Side-chain replacements in an antibody against 8-oxo-dGTP diphosphatase

The surface this antibody covers runs from a helix and the loop leading into it, across several strands, to the target's C-terminal helix and tail. Acidic and basic side chains lie close together here, beside patches of aliphatic and aromatic ones. The target is a bacterial 8-oxo-dGTP diphosphatase, and the binder is an Fv made of a heavy and a light variable domain. All structures and binding outcomes here are computed predictions, and none comes from an experiment.

Target sequence: MNQRIEVVGAVIVKEGKVLCTQRSVTMRLPHKWEFPGGKVEAGETLKEALVREIKEELDCVIQVNEKITRTEFDYTKSKIALNTFYCSLKGDDIELLEHEAMKWVAPKELLKLTWAPADIPTVRMIMRQMND

Starting antibody: VH: EVQLVQSGAEVKKPGSSVKVSCKASGGSSSNFTYSWVRQAPGQGLEWMGVIFPLSGETNYAQKFQGRVTITADESTSTAYMELSSLRSEDTAVYYCARREFNILQMTSVMYWGQGTLVTVSS VL: NFMLTQPHSVSESPGKTVTISCTRSSGGIEFYNVQWYQQRPGSAPTTVIYDSKKRPSGVPDRFSGSIDSSSNSASLTISGLKTEDEADYYCQSEDDILDQDVFGGGTKLTVL

A model of the two together, with the target as the first chain:
């Protein structure tokens, strides 16, 4: 029985904009935009996993705040649940260790990017919650 | 500041249902949840469940699965909790709580209603 | 899937300082926000600490919250105790796997 894989993603907010990252040519779904994150490992809580993934991918420390949503998505060979959270940076420096590009995007402009499909429900939620 | 006003006390017979309302006024965030928490006489706080009004998603404590239904009406800023198949041990004060998350400040504050006494007696 | 453990009761004299502990059974407490609620008899709970260390408007600065990762616990400290501080105090945190709130069992503070 294939079990659903728990994945976490960070919506890092700064000055009313959110950090978006672009998948590299070597990744699945290359060049699609996503929120940075990764798989939850055995023994981790969701927030523990997210702090670890962001350090690994962006070389920065985040504070993980409110959960945005949980998105179940079925790929051809795997089933995932993407858990997204609003986050803030504890420092100023970001270094892309895995992603091709990054962009700080105002919520009104988020749908101008071409998103990985699992991230779209989070994008729509951000637009509803941050545009007030 | 968010203010929460709950419906009045109720006396119910075993086997019946109760539906408690919670009307919110104020609030400056579009990121919020409603939770229901009860407190039996002389006991601690017991979490029952939550609704995320924007998505409509609910989550219930296992103890109440099948008996509790939490709903929200965003047009009236009102949350509801319905508990069915009432028993004497369901006698408690039922609180609603609204969690307001401010995305720009990254703050999360809980506001409590005044409570609704539900008495289940034969 | 975790518990928050509080002492059943604490007592201290007016003007003194009391600390109420809240120990998390699993998951690193430093990754979560801890809330503290005060409940006087016959009243609804009110928030005295949110986001582990912050005070809502109107809560005196003699109330403070702290986190100790080595003991995996949070603490509420009340200095300059007053008789009106006599209440039940509850800690609360989130279970981010089950999407549930978890409350501690509560601590009765007596000011003698």
């Amino acid at each position: 029985m294939n079990q659903r894989i728990e994945v976490v993603g960070a919506v890092i907010v700064k000055e009313g904009k959110v950090l978006c990252t672009q998948r590299s040519v070597t990744m699945r779904l290359p060049h699609k935009w996503e929120f940075p994150g990764g798989k939850v490992e055995a023994g981790e809580t969701l927030k523990e996993a997210l702090v670890r993934e962001i350090k690994e991918e962006l070389d920065c420390v985040i504070q993980v705040n409110e959960k945005i949503t949980r998105t179940e998505f079925d790929y051809t060979k795997s089933k995932i649940a993407l858990n997204t959270f609003y986050c803030s940076l504890k420092g100023d420096d970001i270094e892309l260790l895995e992603h091709e590009a990054m962009k700080w995007v105002a919520p009104k402009e988020l749908l101008k990017l071409t998103w990985a499909p699992a991230d779209i429900p989070t994008v729509r939620m951000i637009m509803r919650q941050m545009n007030d | 500041e968010v203010q929460l006003v709950q419906s009045g006390a109720e006396v119910k017979k075993p086997g019946s249902s109760v539906k408690v309302s919670c009307k919110a006024s104020g609030g400056s965030s579009s990121n919020f949840t409603y939770s229901w928490v009860r407190q039996a006489p002389g006991q601690g706080l017991e979490w029952m469940g939550v609704i995320f009004p924007l998505s409509g998603e609910t989550n219930y404590a296992q103890k109440f699965q099948g008996r509790v239904t939490i709903t929200a009406d965003e047009s009236t800023s009102t949350a509801y909790m319905e508990l069915s198949s009432l028993r004497s041990e369901d006698t408690a004060v039922y609180y609603c709580a609204r969690r307001e998350f401010n995305i720009l400040q990254m703050t999360s504050v809980m506001y409590w209603g005044q409570g609704t006494l539900v008495t289940v007696s034969s | 899937n975790f518990m928050l453990t509080q002492p059943h009761s604490v007592s201290e004299s007016p003007g003194k300082t009391v600390t109420i502990s809240c120990t998390r059974s699993s998951g690193g407490i430093e990754f979560y926000n801890v809330q503290w609620y005060q409940q006087r008899p016959g009243s609804a709970p009110t928030t005295v600490i949110y986001d582990s260390k912050k005070r809502p408007s109107g809560v005196p600065d003699r109330f403070s919250g702290s986190i100790d990762s080595s003991s995996n616990s949070a603490s509420l400290t009340i200095s300059g105790l007053k008789t009106e501080d006599e209440a039940d105090y509850y800690c609360q945190s989130e279970d981010d796997i089950l999407d549930q709130d978890v409350f501690g069992g509560g601590t009765k503070l007596t000011v003698l």

Numbering runs sequentially along each chain and follows no antibody convention. Antibody residues always carry the label heavy or light, and unlabelled residues belong to the target. Each variant is made from, and compared with, the best design so far, called the template.

1. Heavy S30D with light D96S is predicted to be strongly deleterious. In the template, heavy S30 in CDR-H1 hydrogen-bonds to D132 and the backbone of Q129. Aspartate stays against Q129 but loses D132, plausibly because the two acids repel. In CDR-L3, light S96 keeps the hydrogen bond to the K47 backbone, while its packing moves from L46 to K47 and F85. A salt bridge also appears between heavy E57 and K67. The loss cannot be assigned to either replacement, and neither is kept.

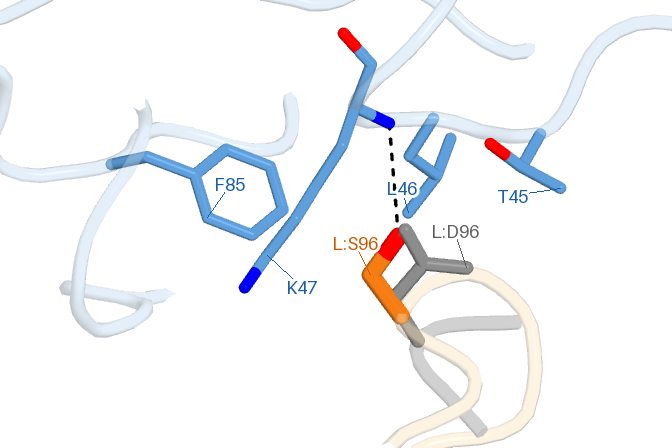
Light D96S is shown with the old side chain in gray, the new one in orange, and target T45, L46, K47 and F85 in blue. The close-ups each come from a single predicted structure, whose polar contacts are dashed; the text follows the consensus of the predictions, so the two can differ.

2. Combining heavy S30R and heavy F101G makes the antibody far less likely to bind, by the model, and the template stands. The ring of heavy F101 in CDR-H3 normally lies against N65, E66 and Y86. Glycine removes that ring and may loosen the loop. The variant cannot be placed reliably on the target, however, so its contacts are unknown and the arginine may share the blame.

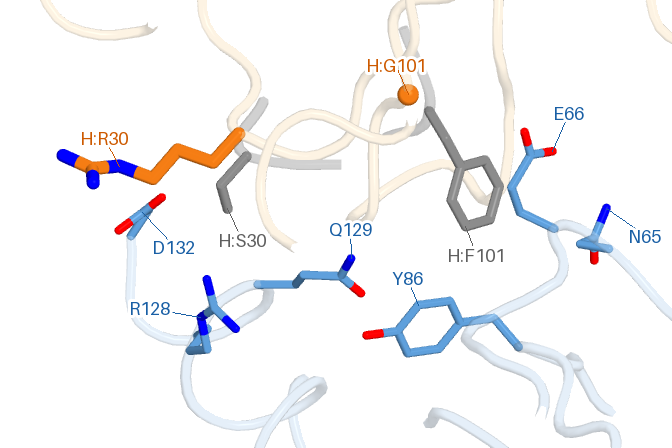
Heavy S30R and heavy F101G are overlaid on the template's pose, near target N65, E66, Y86, Q129 and D132.

3. The pair heavy I103V and heavy L104H is predicted to be neutral and is not carried forward. Heavy I103 in CDR-H3 fits against V13, Y86, Q129 and M130, and the smaller valine retains Y86 and M130. Heavy position 104 only grazes the target, at G16 as leucine and at M130 as histidine. This largely hydrophobic patch seems to tolerate a little less bulk.

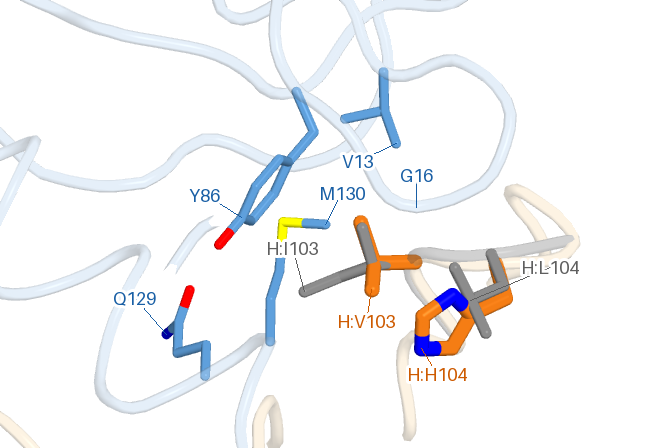
Heavy I103V and heavy L104H appear with target V13, G16, Y86, Q129 and M130.

4. With heavy S30K alone, the antibody is more likely to bind, by the model, and this variant becomes the template. Serine's hydrogen bonds to Q129 and D132 give way to bonds with the backbone of R128 and N131, packing on Q129 and a salt bridge to D132. Neighbouring heavy N31 gains a bond to the Q129 backbone. A long side chain ending in an amine probably suits the carbonyls exposed where the helix ends. The salt bridge does not persist in later models, so the backbone bonds are the steadier explanation.

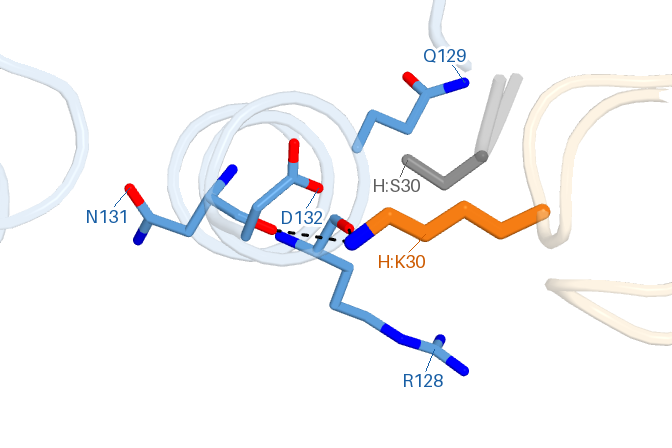
Heavy S30K is drawn beside target R128, Q129, N131 and D132.

5. Light D96L is predicted to be strongly deleterious and is dropped. The template's aspartate rests against L46 and K47 and hydrogen-bonds to the K47 backbone at the start of a helix, where free amide groups generally welcome a carboxylate. Leucine has a similar branched shape but cannot accept that bond. This is a likely cause, although the model gives no dependable arrangement of the complex in which to check it.

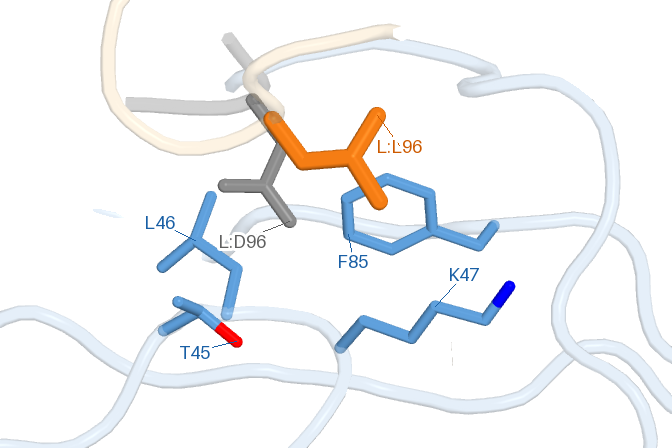
Light D96L is shown with target T45, L46, K47 and F85.

6. Heavy N31Q leaves the antibody less likely to bind, by the model, so asparagine stays. Both amides in this CDR-H1 position lie against Q129, but the longer glutamine bonds to the backbone of K67 instead of that of Q129. Light D99 also loses its packing against K67. The extra methylene appears to redirect the amide and disturb a contact made by the other chain.

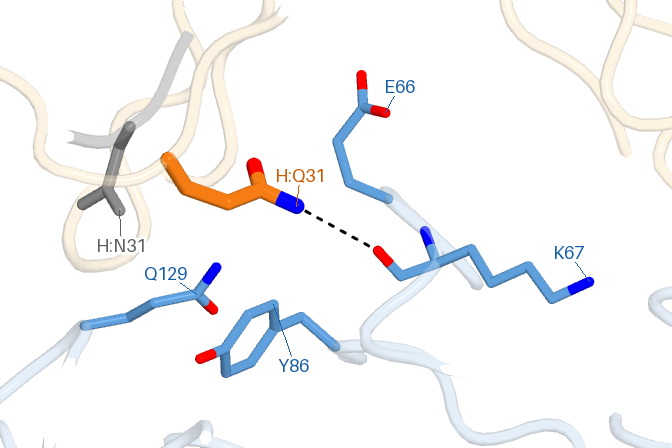
Heavy N31Q appears among target E66, K67, Y86 and Q129.

7. The replacement light F31W is predicted to be deleterious and is not retained. Phenylalanine in CDR-L1 covers E48 and V51 on the side of a helix, whereas tryptophan contacts only V51. The larger ring presumably fits this surface less well, so more hydrophobic area need not mean more packing.

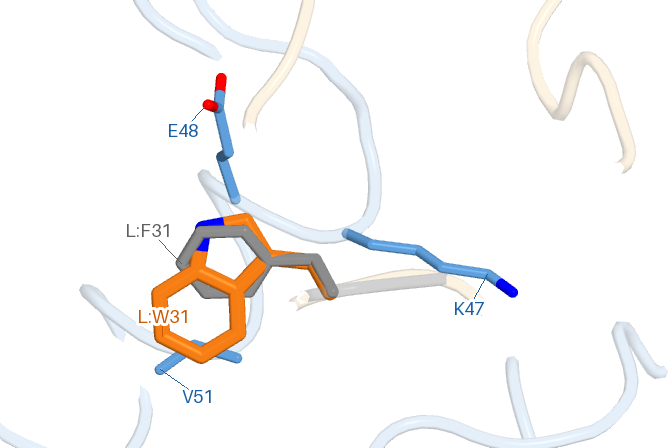
Light F31W is drawn with target K47, E48 and V51.

8. A variant carrying light N33Y is less likely to bind, by the model, and the template is unchanged. Asparagine in this CDR-L1 position only brushes Q63 and N65. Tyrosine packs against Q63 and hydrogen-bonds to N65, which looks like a gain. The contacts therefore do not explain the result.

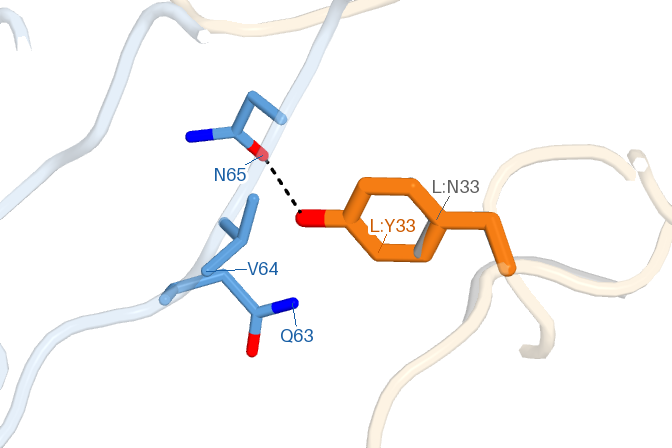
Light N33Y is shown beside target Q63, V64 and N65.

9. Together, heavy L104W and heavy M106T are predicted to be strongly deleterious, and both are discarded. Tryptophan turns leucine's glancing contacts into packing against V13, G16 and M130. Meanwhile heavy M106, which reaches across V13, N65, Y86, C87 and S88, shrinks to a threonine that meets only N65. Losing the long, flexible methionine is the more plausible cause, but the two replacements are not tested separately.

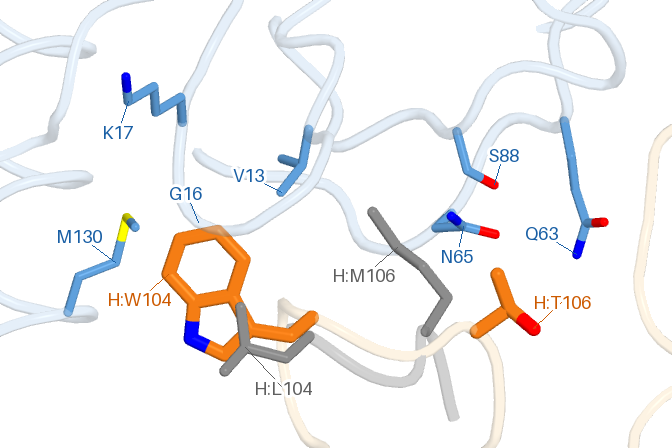
Heavy L104W and heavy M106T appear with target V13, G16, N65, S88 and M130.

10. Light D96R makes the antibody far less likely to bind, by the model, so aspartate remains. No trustworthy placement emerges to compare with the template's contacts at L46 and K47. Like leucine, an arginine side chain cannot accept a hydrogen bond from the K47 backbone. Its bulk and positive charge may also be unwelcome beside that lysine.

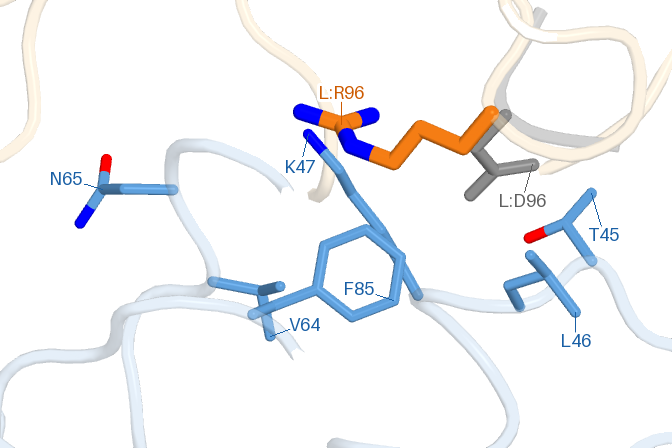
Light D96R is overlaid on the template's pose, near target T45, L46, K47, N65 and F85.

11. Light Y32H is predicted to be beneficial and joins heavy S30K in the template. Tyrosine in this CDR-L1 position hydrogen-bonds to T45 and leans on K47. Histidine does both and also packs against T45. Elsewhere, light N33 gains a hydrogen bond to Q63, while light E94 loses a salt bridge to K47. The smaller polar ring may settle more closely where the target's loop enters the helix.

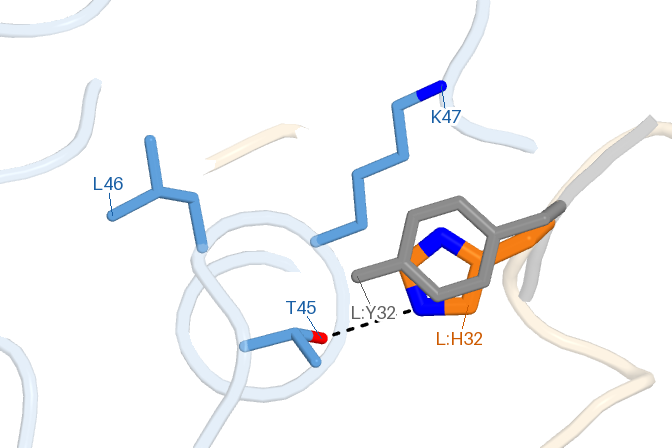
Light Y32H is drawn next to target T45, L46 and K47.

12. With heavy K30L and light F31M, the antibody is less likely to bind, by the model, and neither replacement is kept. Leucine preserves packing on Q129 but cannot make lysine's bonds to the backbone of R128 and N131. Methionine still covers E48 and V51, as phenylalanine does. Heavy F101 gains some packing, but light N33 loses its bond to Q63 and light E94 comes close to the like-charged E66. The missing lysine bonds offer a reasonable explanation, though the methionine may contribute.

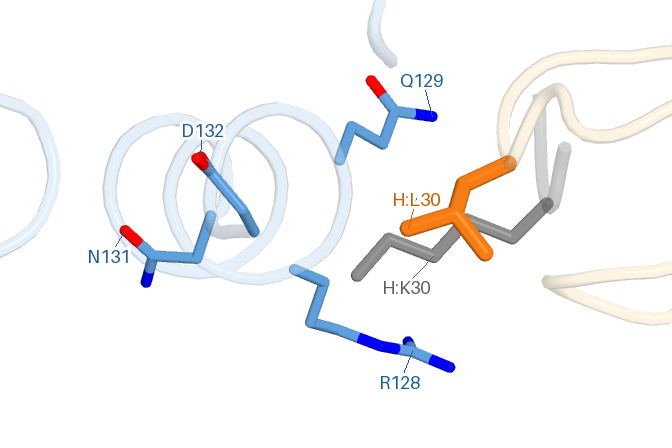
Heavy K30L is shown with target R128, Q129, N131 and D132.

13. Heavy F52R is predicted to be neutral, so the template stands. Phenylalanine in CDR-H2 scarcely reaches Q129. Arginine packs against K67, which brings two positive charges together, and heavy L54, heavy F101 and heavy I103 pick up packing nearby. Added contact and electrostatic repulsion may roughly cancel.

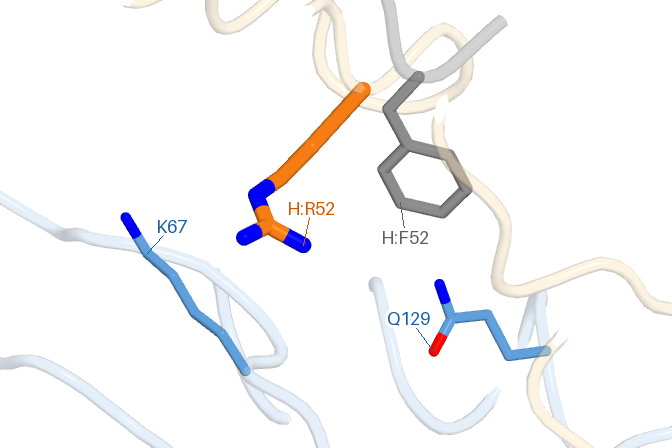
Heavy F52R appears beside target K67 and Q129.

14. Pairing heavy R99K with light I97R makes the antibody more likely to bind, by the model, and both enter the template. In CDR-H3, heavy R99 has only marginal contact with E66 at this stage, whereas lysine forms a salt bridge. In CDR-L3, light I97 skims E44, T45 and L46, while arginine bonds to the E44 backbone and lies along L46. Light D96 adds packing on F85 and a bond from its own backbone to K67. Against this, heavy M106 loses S88 and light E94 sits near E66. Either new polar contact could account for the gain.

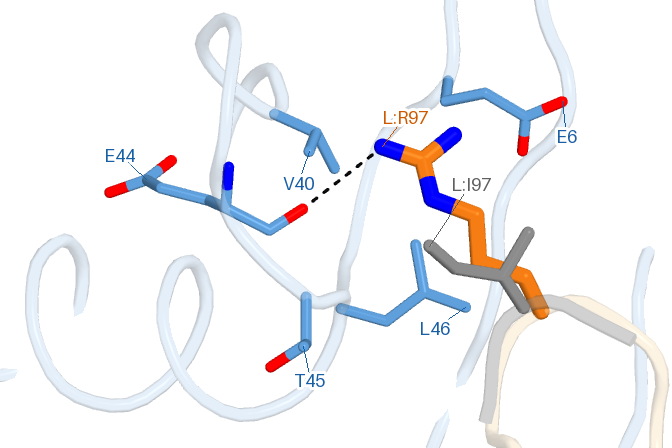
Light I97R is drawn with target E6, V40, E44, T45 and L46.

15. The heavy F52N variant is about as likely to bind as the template, by the model, and is not adopted. Phenylalanine's faint contacts with M125 and Q129 disappear, and asparagine finds no consistent partner. The bond from heavy N31 to the Q129 side chain and the packing of light D96 on F85 are lost, but so is the close approach of light E94 to E66. As with arginine here, the result suggests a peripheral position.

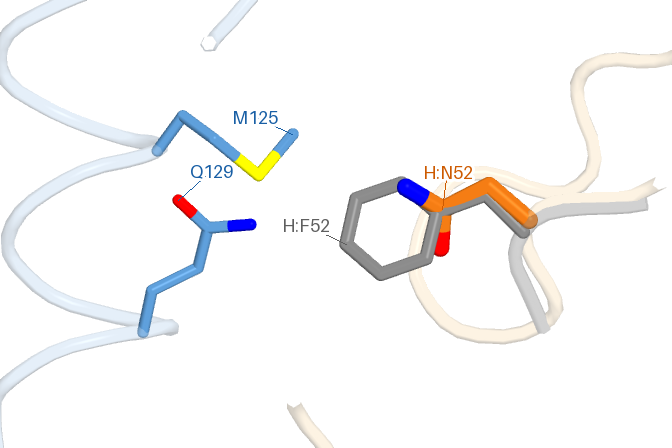
Heavy F52N is shown with target M125 and Q129.

16. Light D96Y is predicted to be deleterious, and the template keeps its aspartate, which now bonds to the backbone of both L46 and K47. Tyrosine gives up those bonds, although it packs against K47, K67 and F85, hydrogen-bonds to E66 and retains the main-chain bond to K67. Heavy K30 and heavy N31 also lose bonds to the target's backbone. The ring's new contacts apparently do not make up for the carboxylate's fit at the start of the helix.

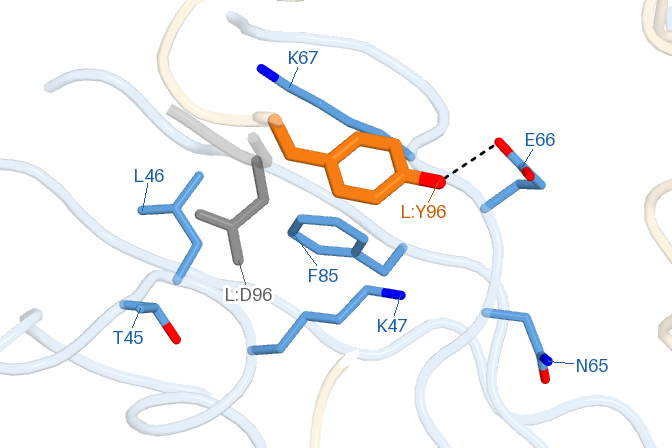
Light D96Y appears among target L46, K47, E66, K67 and F85.

17. Light N33D is predicted to be neutral and is not carried forward. Asparagine hydrogen-bonds to N65 in this template, while aspartate makes only slight contact with Q63 and N65. Heavy K30 also loses packing on R128, and heavy N31 a bond to Q129. The bond to N65 seems to count for little, which agrees with tyrosine making one without benefit.

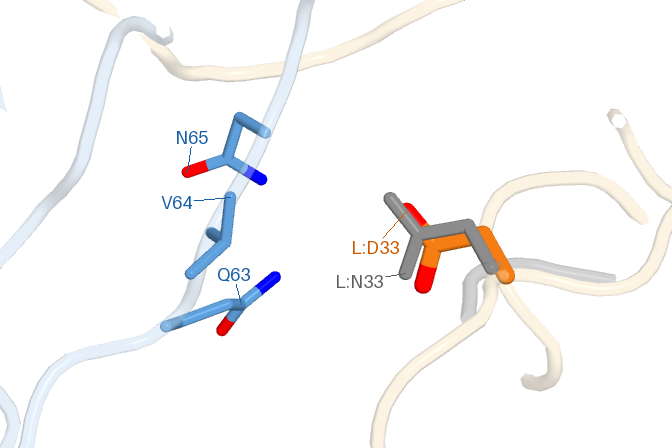
Light N33D is drawn beside target Q63, V64 and N65.

The best design overall is variant 14, which carries heavy S30K, heavy R99K, light Y32H and light I97R. By the model, it is far more likely to bind than the starting antibody, and its interface is predicted with confidence.

Final antibody: VH: EVQLVQSGAEVKKPGSSVKVSCKASGGSSKNFTYSWVRQAPGQGLEWMGVIFPLSGETNYAQKFQGRVTITADESTSTAYMELSSLRSEDTAVYYCARKEFNILQMTSVMYWGQGTLVTVSS VL: NFMLTQPHSVSESPGKTVTISCTRSSGGIEFHNVQWYQQRPGSAPTTVIYDSKKRPSGVPDRFSGSIDSSSNSASLTISGLKTEDEADYYCQSEDDRLDQDVFGGGTKLTVL

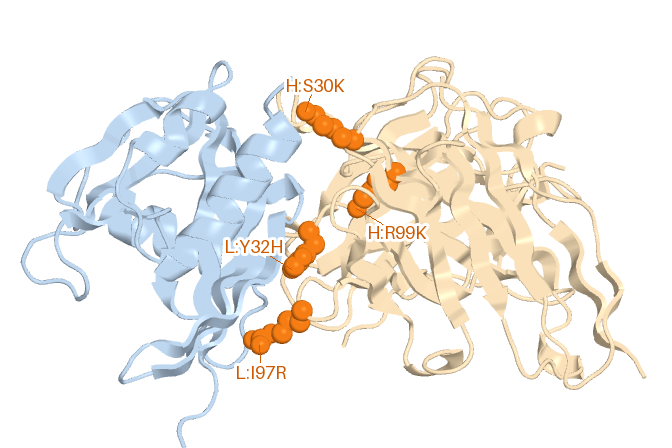
The whole final complex is shown with the target in pale blue, the antibody in pale orange and the side chains that differ from the start as orange spheres.

The predictions favor polar side chains that meet the target's backbone at the ends of its helices. The clearest cases are aspartate at light 96, facing L46 and K47, and lysine at heavy 30, facing R128 and N131. Around T45, E48 and V51 they favor rings of moderate size, with histidine at light 32 and phenylalanine at light 31. Asparagine at heavy 31 suits Q129. Lysine at heavy 99, facing E66, and arginine at light 97, facing the E44 backbone, are supported as a pair.

Across the strands, the modelled interface rests on hydrophobic side chains at heavy 101, 103 and 106. The predictions favor keeping heavy F101 and heavy M106, though that evidence comes from paired replacements. Heavy 52 appears tolerant, as do heavy 103 and 104 toward valine and histidine together. The changes to avoid are leucine, arginine or tyrosine at light 96, and the larger side chains tried at heavy 31, light 31 and light 33, even where they add contacts.